# Mutating a minibinder against thioredoxin

The binder covered a patch of thioredoxin made of the exposed tryptophan beside its redox-active cysteines, a largely hydrophobic loop, and a neighboring helix bearing glutamines.

Target sequence: MADNVIIITQDELDEVRSNNPKLVVDCWADWCGPCRLLTPILEKLAQDYAGRITFAKMNVDENQEAAQRFRIMAIPTILVFKDGKVVDQLIGLMPREDIEEVLRKHF

Starting minibinder, 65 residues: GEEEERRLNQYMFFSGMLRAMIFNYDGPPEEAIEKARKHAEKIEDEELREEMLKLLEELIKMRYQ

Here is the predicted structure of the unmutated complex.
Amino acid sequence: MADNVIIITQDELDEVRSNNPKLVVDCWADWCGPCRLLTPILEKLAQDYAGRITFAKMNVDENQEAAQRFRIMAIPTILVFKDGKVVDQLIGLMPREDIEEVLRKHF
Amino acid sequence: GEEEERRLNQYMFFSGMLRAMIFNYDGPPEEAIEKARKHAEKIEDEELREEMLKLLEELIKMRYQ
């Protein structure tokens, strides 16, 4: 169980984005090498931003309808939700600093 | 319309996942190819499935040829 990173399904996504004004969702799959490297970066961010920004993971193999709905066409992809709406996305593995720059832009 | 948009979203998703399986898979090439082929073969829409299988063969050539 990942610390401070909640695991969500597509059936939960609408409730989660409605209840969490600042939400970051990592779209990933088990077989994806770069996705595995991003995980510890997001776990540390979730820990450091606890109470301010919600971090979640959504497996695209198990949640294909949502992945299609949000137009995921590469993984890892981070969706940035503000007040329930996607305001940005980050495609690919990147260092923490690049993620934080996007968070500062919107939050 | 909505049907064309849904089909485009499906195309983008499946083509993206096949590319990721071939280029970013964590494991040996034989496993990546097998998983990608099974992933494409599970697509319900016959026309999309055939298109993705053709794309997969091109991706395999790009990565391993």
């Amino acid at each position: 169980m990942a610390d401070n990173v909640i695991i969500i399904t597509q059936d939960e996504l609408d409730e989660v984005r409605s209840n969490n004004p600042k939400l970051v969702v990592d779209c990933w799959a088990d077989w994806c090498g770069p996705c595995r490297l991003l995980t510890p970066i997001l776990e540390k961010l979730a820990q450091d931003y606890a109470g301010r920004i919600t971090f979640a993971k959504m497996n695209v193999d198990e949640n294909q309808e949502a992945a299609q709905r949000f137009r995921i066409m590469a993984i890892p992809t981070i969706l940035v939700f503000k007040d329930g709406k996607v305001v940005d996305q980050l495609i690919g593995l990147m260092p923490r600093e690049d993620i934080e720059e996007v968070l500062r832009k919107h939050f | 319309g909505e049907e064309e948009e849904r089909r485009l979203n499906q195309y983008m998703f499946f083509s993206g996942m096949l590319r990721a399986m071939i280029f970013n898979y964590d494991g040996p090439p034989e496993e990546a190819i097998e998983k990608a082929r099974k992933h494409a073969e599970k697509i319900e829409d016959e026309e999309l499935r055939e298109e993705m299988l053709k794309l997969l063969e091109e991706l395999i050539k790009m990565r391993y040829q």

The binder's first helix lay across this patch, reaching from target Arg71 to target Trp31, and the following loop ran along the target's backbone near Gly33. All structures and binding effects described here were computed, not measured in a laboratory. Each mutant was compared with its parent, the best design up to that point.

## 1. Asn9Glu and Met17Gln

Both mutations fell in the binder's first helix, where Asn9 grazed target Gln68 and Arg71, and Met17 nestled against target Trp31, Ala74 and Ile75. Predicted affinity fell sharply, and the parent was kept. The mutant could not be placed reliably on the target. A polar glutamine may suit that hydrophobic patch poorly, though its effect was not isolated.

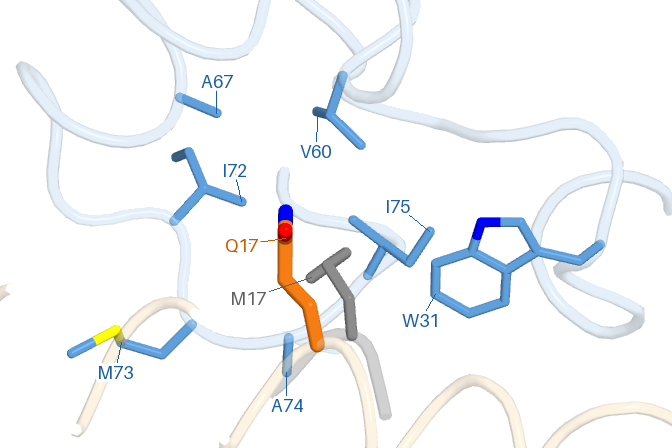
Met17Gln is shown with target Trp31, Met73, Ala74, Ile75 and their neighbors, with the old side chain gray, the new one orange and target residues blue. In every panel, a dashed line is a polar contact in that particular model; the text follows the consensus of the predictions, so the two can differ.

## 2. Glu5His and Asn24Ala

Glu5, in the first helix, formed a salt bridge with target Arg71, while loop residue Asn24 touched target Pro34 and shared a backbone hydrogen bond with Gly33. The mutant badly underperformed in silico and was dropped. Its binding geometry was uncertain. Losing the negative charge may have hurt, or alanine may have altered the loop's preferred shape.

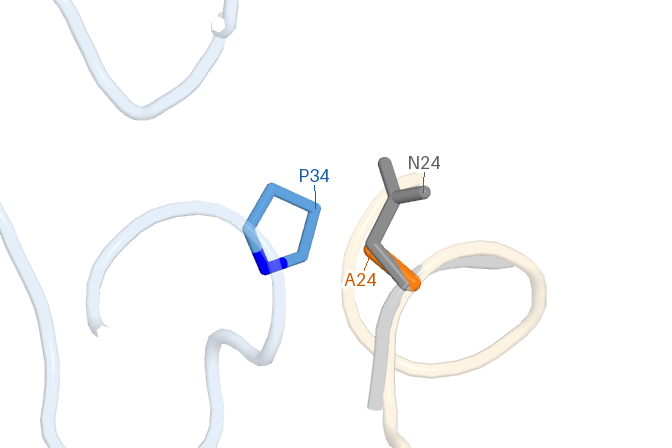
Asn24Ala is shown beside target Pro34.

## 3. Asn9Asp

Asn9, only lightly touching target Gln68 and Arg71, became its acidic counterpart. This mutant was predicted to bind far worse, so the parent stayed. No dependable model of the complex emerged. Because the two side chains are nearly the same size, the likely problem was the added charge or the loss of the amide's hydrogen bond donor.

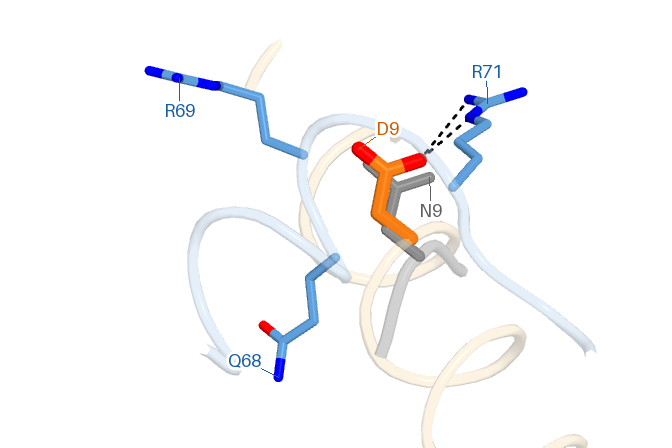
Asn9Asp is shown with target Gln68, Arg69 and Arg71.

## 4. Ala20Ile and His39Thr

Ala20, in the first helix, sat against target Trp31, and His39, in the second, skimmed target Asp61 and Gln64. The pair scored far below the parent and was discarded. The modelled placement was unreliable. A bulky, branched isoleucine might crowd the tryptophan, but threonine, a poor helix former, could also have contributed.

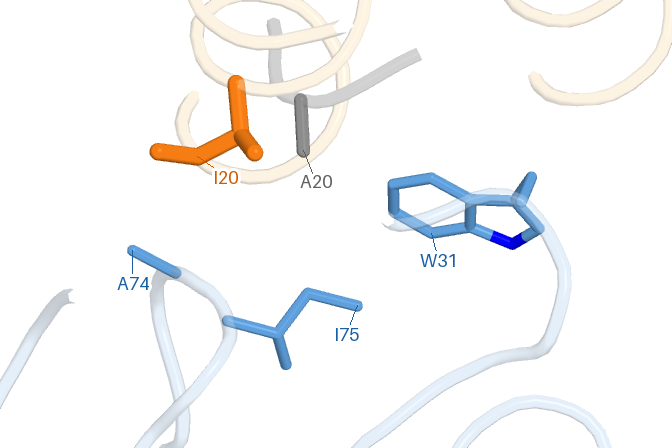
Ala20Ile is shown with target Trp31, Ala74 and Ile75.

## 5. Asn9Glu

Glutamate alone now replaced Asn9, at the fringe of target Gln68 and Arg71. Predicted affinity fell, and asparagine was retained. Glu9 lay against both residues and formed a salt bridge with Arg71, so the contacts did not explain the loss. An exposed ion pair may fail to repay the cost of stripping water from its charges.

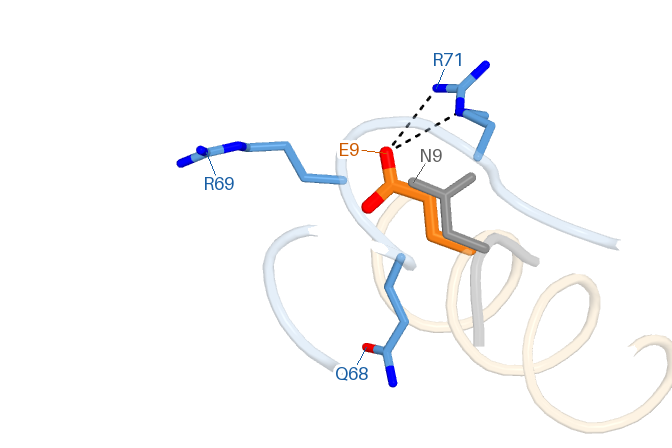
Asn9Glu is shown with target Gln68, Arg69 and Arg71.

## 6. Gly1Ser and Gln10Ala

Gly1, at the binder's N-terminus, had no consistent target contact, and Gln10, in the first helix, just reached target Gln68. The mutant outperformed the parent in silico and replaced it. Neither new residue gained a contact. Alanine may have stabilized the helix, but neither mutation could be credited individually.

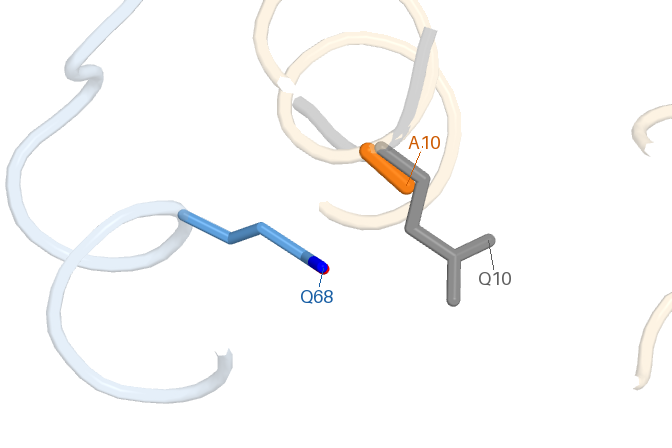
Gln10Ala is shown beside target Gln68.

## 7. Phe14Trp and Tyr25Glu

Phe14, in the first helix, brushed target Gln64 and Gln68, while Tyr25, in the loop, rested on target Trp31. Predicted affinity fell steeply, and neither mutation was kept. The complex was too uncertain to interpret. Glutamate would be a poor substitute for an aromatic ring against Trp31, and the larger Trp14 may also have been hard to accommodate.

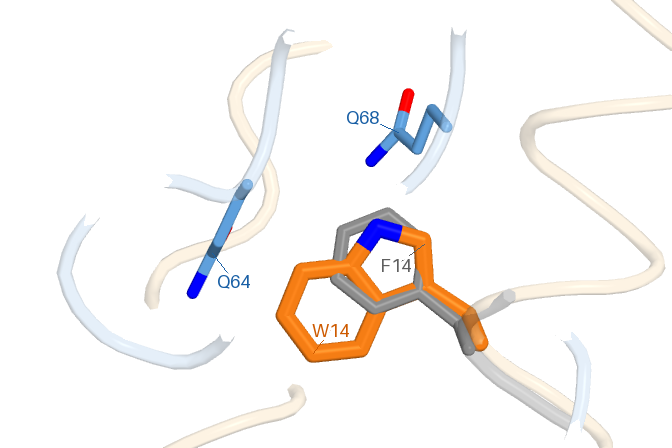
Phe14Trp is shown with target Gln64 and Gln68.

## 8. Glu5Arg and Asn9Glu

Glu5 paired with target Arg71, and in the current parent Asn9 leaned on target Gln68 and hydrogen-bonded to its backbone. The mutant scored far below that parent and was set aside. No trustworthy placement was found. Arg5 could repel Arg71, plausibly compounding the penalty already seen for Asn9Glu.

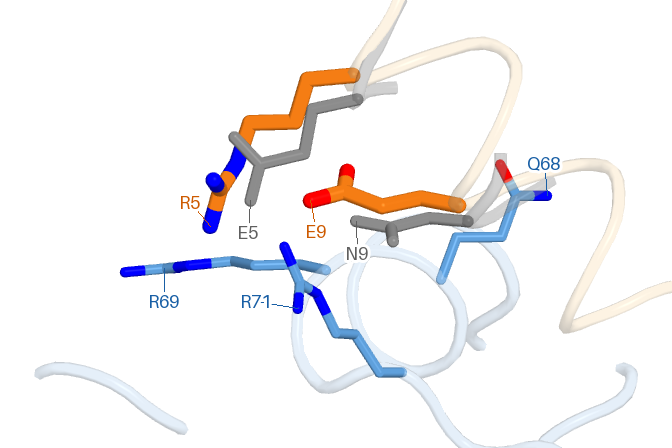
Glu5Arg and Asn9Glu are shown with target Gln68, Arg69 and Arg71.

## 9. Met52Lys

Met52, in the binder's third helix, made no lasting contact with thioredoxin. The lysine mutant was predicted to bind better and became the parent. Lys52 also stayed clear of the target, leaving no explanation in the contacts. An indirect effect on the binder's fold or overall charge was possible.

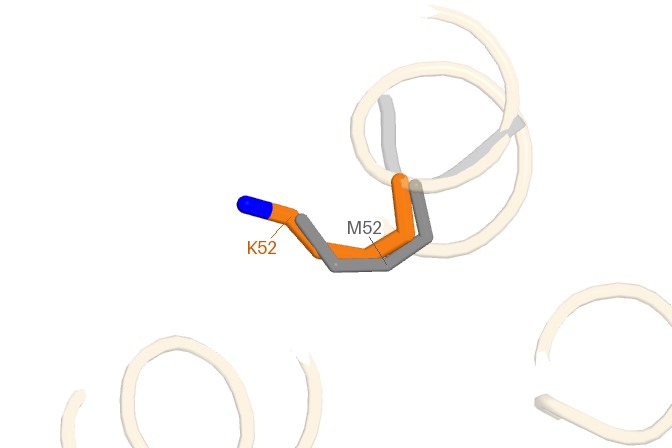
Met52Lys is shown with no target residue close enough to draw.

## 10. Ala10Glu and Met12Tyr

Along the first helix, Ala10 grazed target Gln68 and Met12 lay against target Met73. The mutant underperformed by a wide margin in silico and was rejected. Both new residues kept those partners, and binder Asn9 gained a hydrogen bond to target Arg71. However, binder Phe13 lost target Val60, and binder Met17 lost target Trp31, suggesting that the helix had shifted away from its hydrophobic seat.

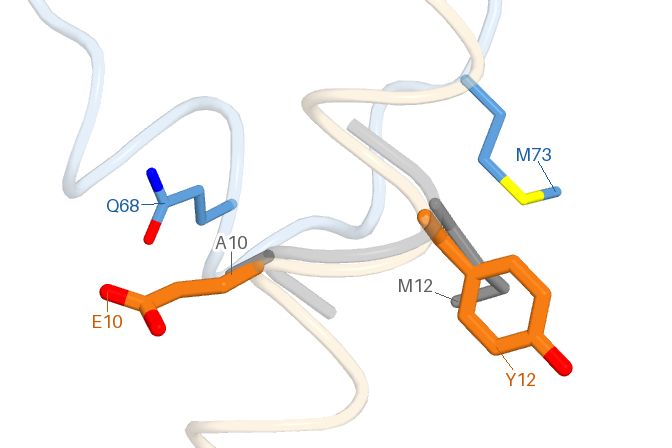
Ala10Glu and Met12Tyr are shown with target Gln68 and Met73.

## 11. Met21Tyr and Asp26Pro

Met21, in the first helix, pressed on target Trp31. Loop residue Asp26 made a backbone hydrogen bond with Trp31 and a salt bridge with target Arg36. The mutant was predicted to bind far worse, leaving the parent in place. Its contacts could not be assigned with confidence. Proline lacks both a backbone NH and a charge, which may have undone the loop's attachment, although Tyr21 could share responsibility.

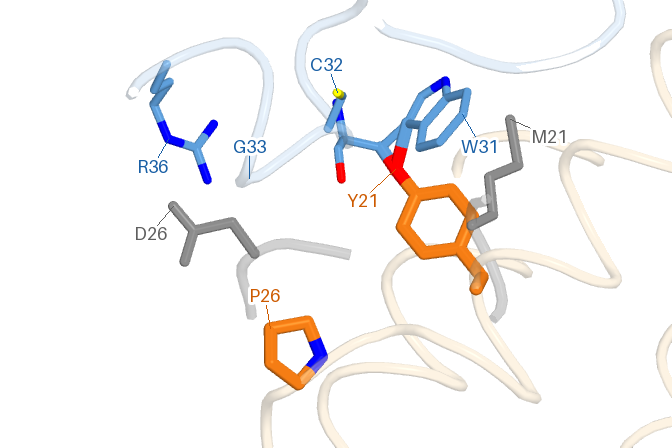
Met21Tyr and Asp26Pro are shown with target Trp31, Cys32, Gly33 and Arg36.

## 12. Asn9Glu

This mutation recurred alone, now in a parent whose Asn9 hydrogen-bonded to the backbone of target Gln68. It scored below the parent and was not kept. Glu9 contacted target Gln68, Arg69 and Arg71, again forming a salt bridge with Arg71, but the backbone bond was gone. That loss was probably only part of the reason, since glutamate had also been disfavored before the bond appeared.

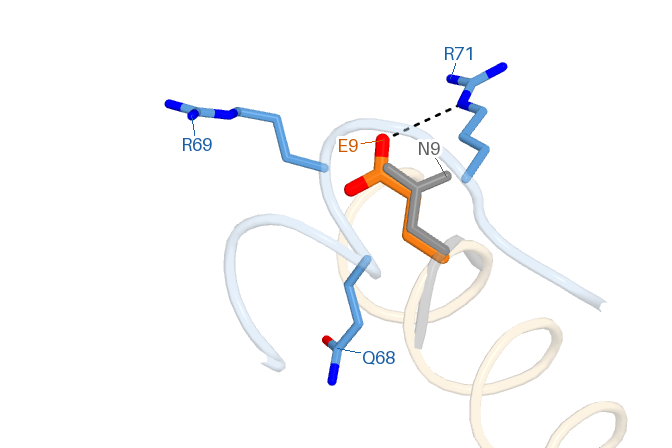
Asn9Glu is shown near target Gln68, Arg69 and Arg71.

## 13. Asn9Asp and Ala10Gln

Aspartate replaced Asn9, which was bonded to the backbone of target Gln68, while Ala10, in marginal contact with Gln68, reverted to glutamine. Predicted affinity fell markedly, and the parent stood. Asp9 still touched Gln68 but traded the hydrogen bond for a salt bridge with target Arg71, and binder Phe13 lost target Val60. Aspartate was a likely contributor, given its earlier result alone.

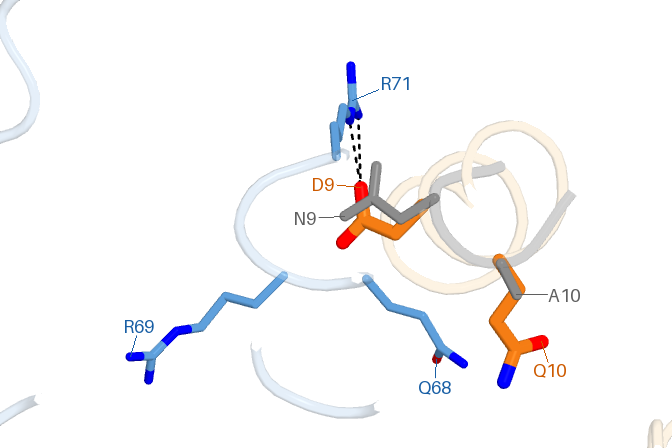
Asn9Asp and Ala10Gln are shown with target Gln68, Arg69 and Arg71.

## 14. Met12Val

Met12, resting against target Met73, was shortened to valine. The mutant underperformed in silico, so methionine stayed. Val12 still touched Met73, and binder Asn9 gained a hydrogen bond to target Arg71, so no lost contact accounted for the result. Methionine's longer, flexible side chain may fit more closely, and it generally suits a helix better than valine does.

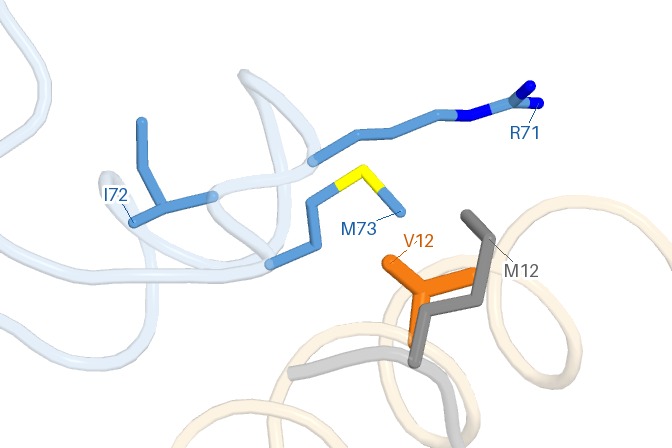
Met12Val is shown with target Arg71, Ile72 and Met73.

## 15. Asn9Ser and His39Asn

Asn9 held its hydrogen bond to target Gln68, while His39 lightly touched target Asp61 and Gln64. The mutant was predicted to bind worse and was dropped. Ser9 contacted Gln68 without the backbone bond, and Asn39 grazed only Gln64. Serine may have been too short to reach the backbone, though the two effects were not separated.

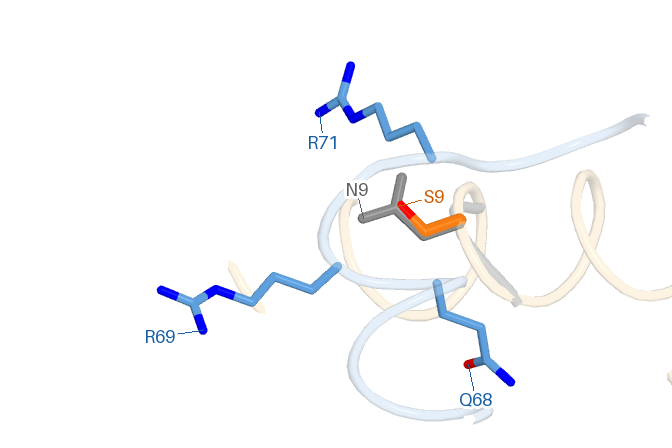
Asn9Ser is shown with target Gln68, Arg69 and Arg71.

## 16. Arg37Tyr and His39Met

In the binder's second helix, Arg37 had no persistent target contact, and His39 skirted target Asp61 and Gln64. Predicted affinity rose, and both mutations were kept. Tyr37 stayed off the target and Met39 made the same faint contacts, so the interface offered no clear explanation. Together they may have improved the binder's own packing.

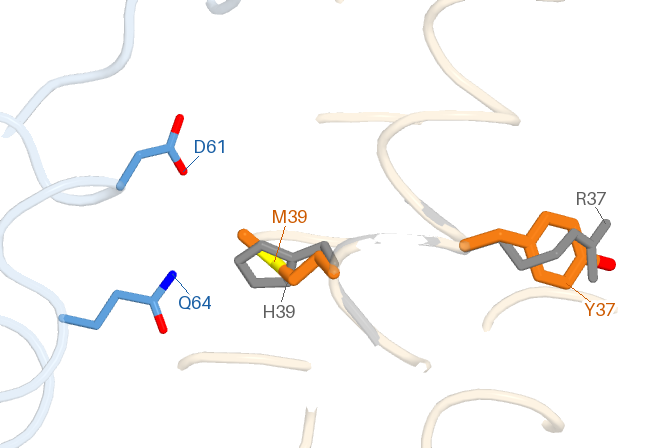
Arg37Tyr and His39Met are shown with target Asp61 and Gln64.

## The resulting design

The best design was mutant 16, which carried Gly1Ser, Gln10Ala, Arg37Tyr, His39Met and Met52Lys. It was predicted to bind far better than the starting design, and its interface was modelled with confidence.

Final sequence: SEEEERRLNAYMFFSGMLRAMIFNYDGPPEEAIEKAYKMAEKIEDEELREEKLKLLEELIKMRYQ

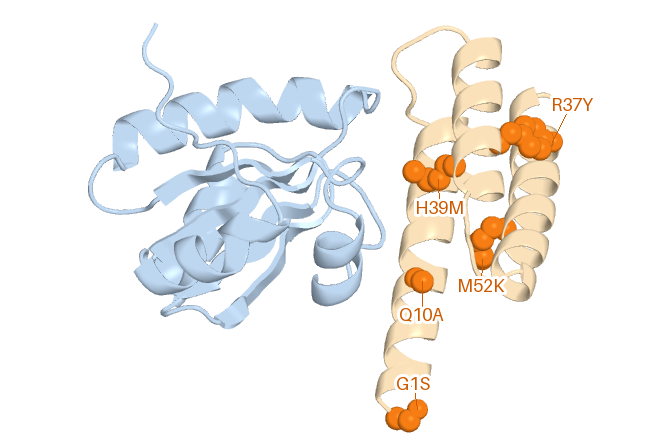
The whole final complex is shown with thioredoxin pale blue, the binder pale orange and the side chains that differ from the start as orange spheres.

## What the predictions favored against thioredoxin

The predictions favored a largely nonpolar cradle for target Trp31, built from binder Met17, Ala20, Met21, Tyr25 and Lys35. Beside it, the binder's aromatic Phe13 covered target Val60, Gln64, Ala67 and Gln68, and its flexible Met12 met target Met73. Valine at position 12 was disfavored. So were mutants that added polarity at 17 or 25, or bulk at 12, 20 or 21, although each of those carried a second mutation.

Polar contacts framed this core. The favored designs kept acidic binder residues at 5 and 26, opposite target Arg71 and Arg36, and a loop whose Asn24 and Asp26 bonded to the target's backbone. Double mutants that altered these features were predicted to bind far worse. At position 9, neutral asparagine was preferred, and acidic side chains were best avoided even when they formed a salt bridge.

The predicted gains all came from positions with little or no target contact, with the central interface residues left unchanged.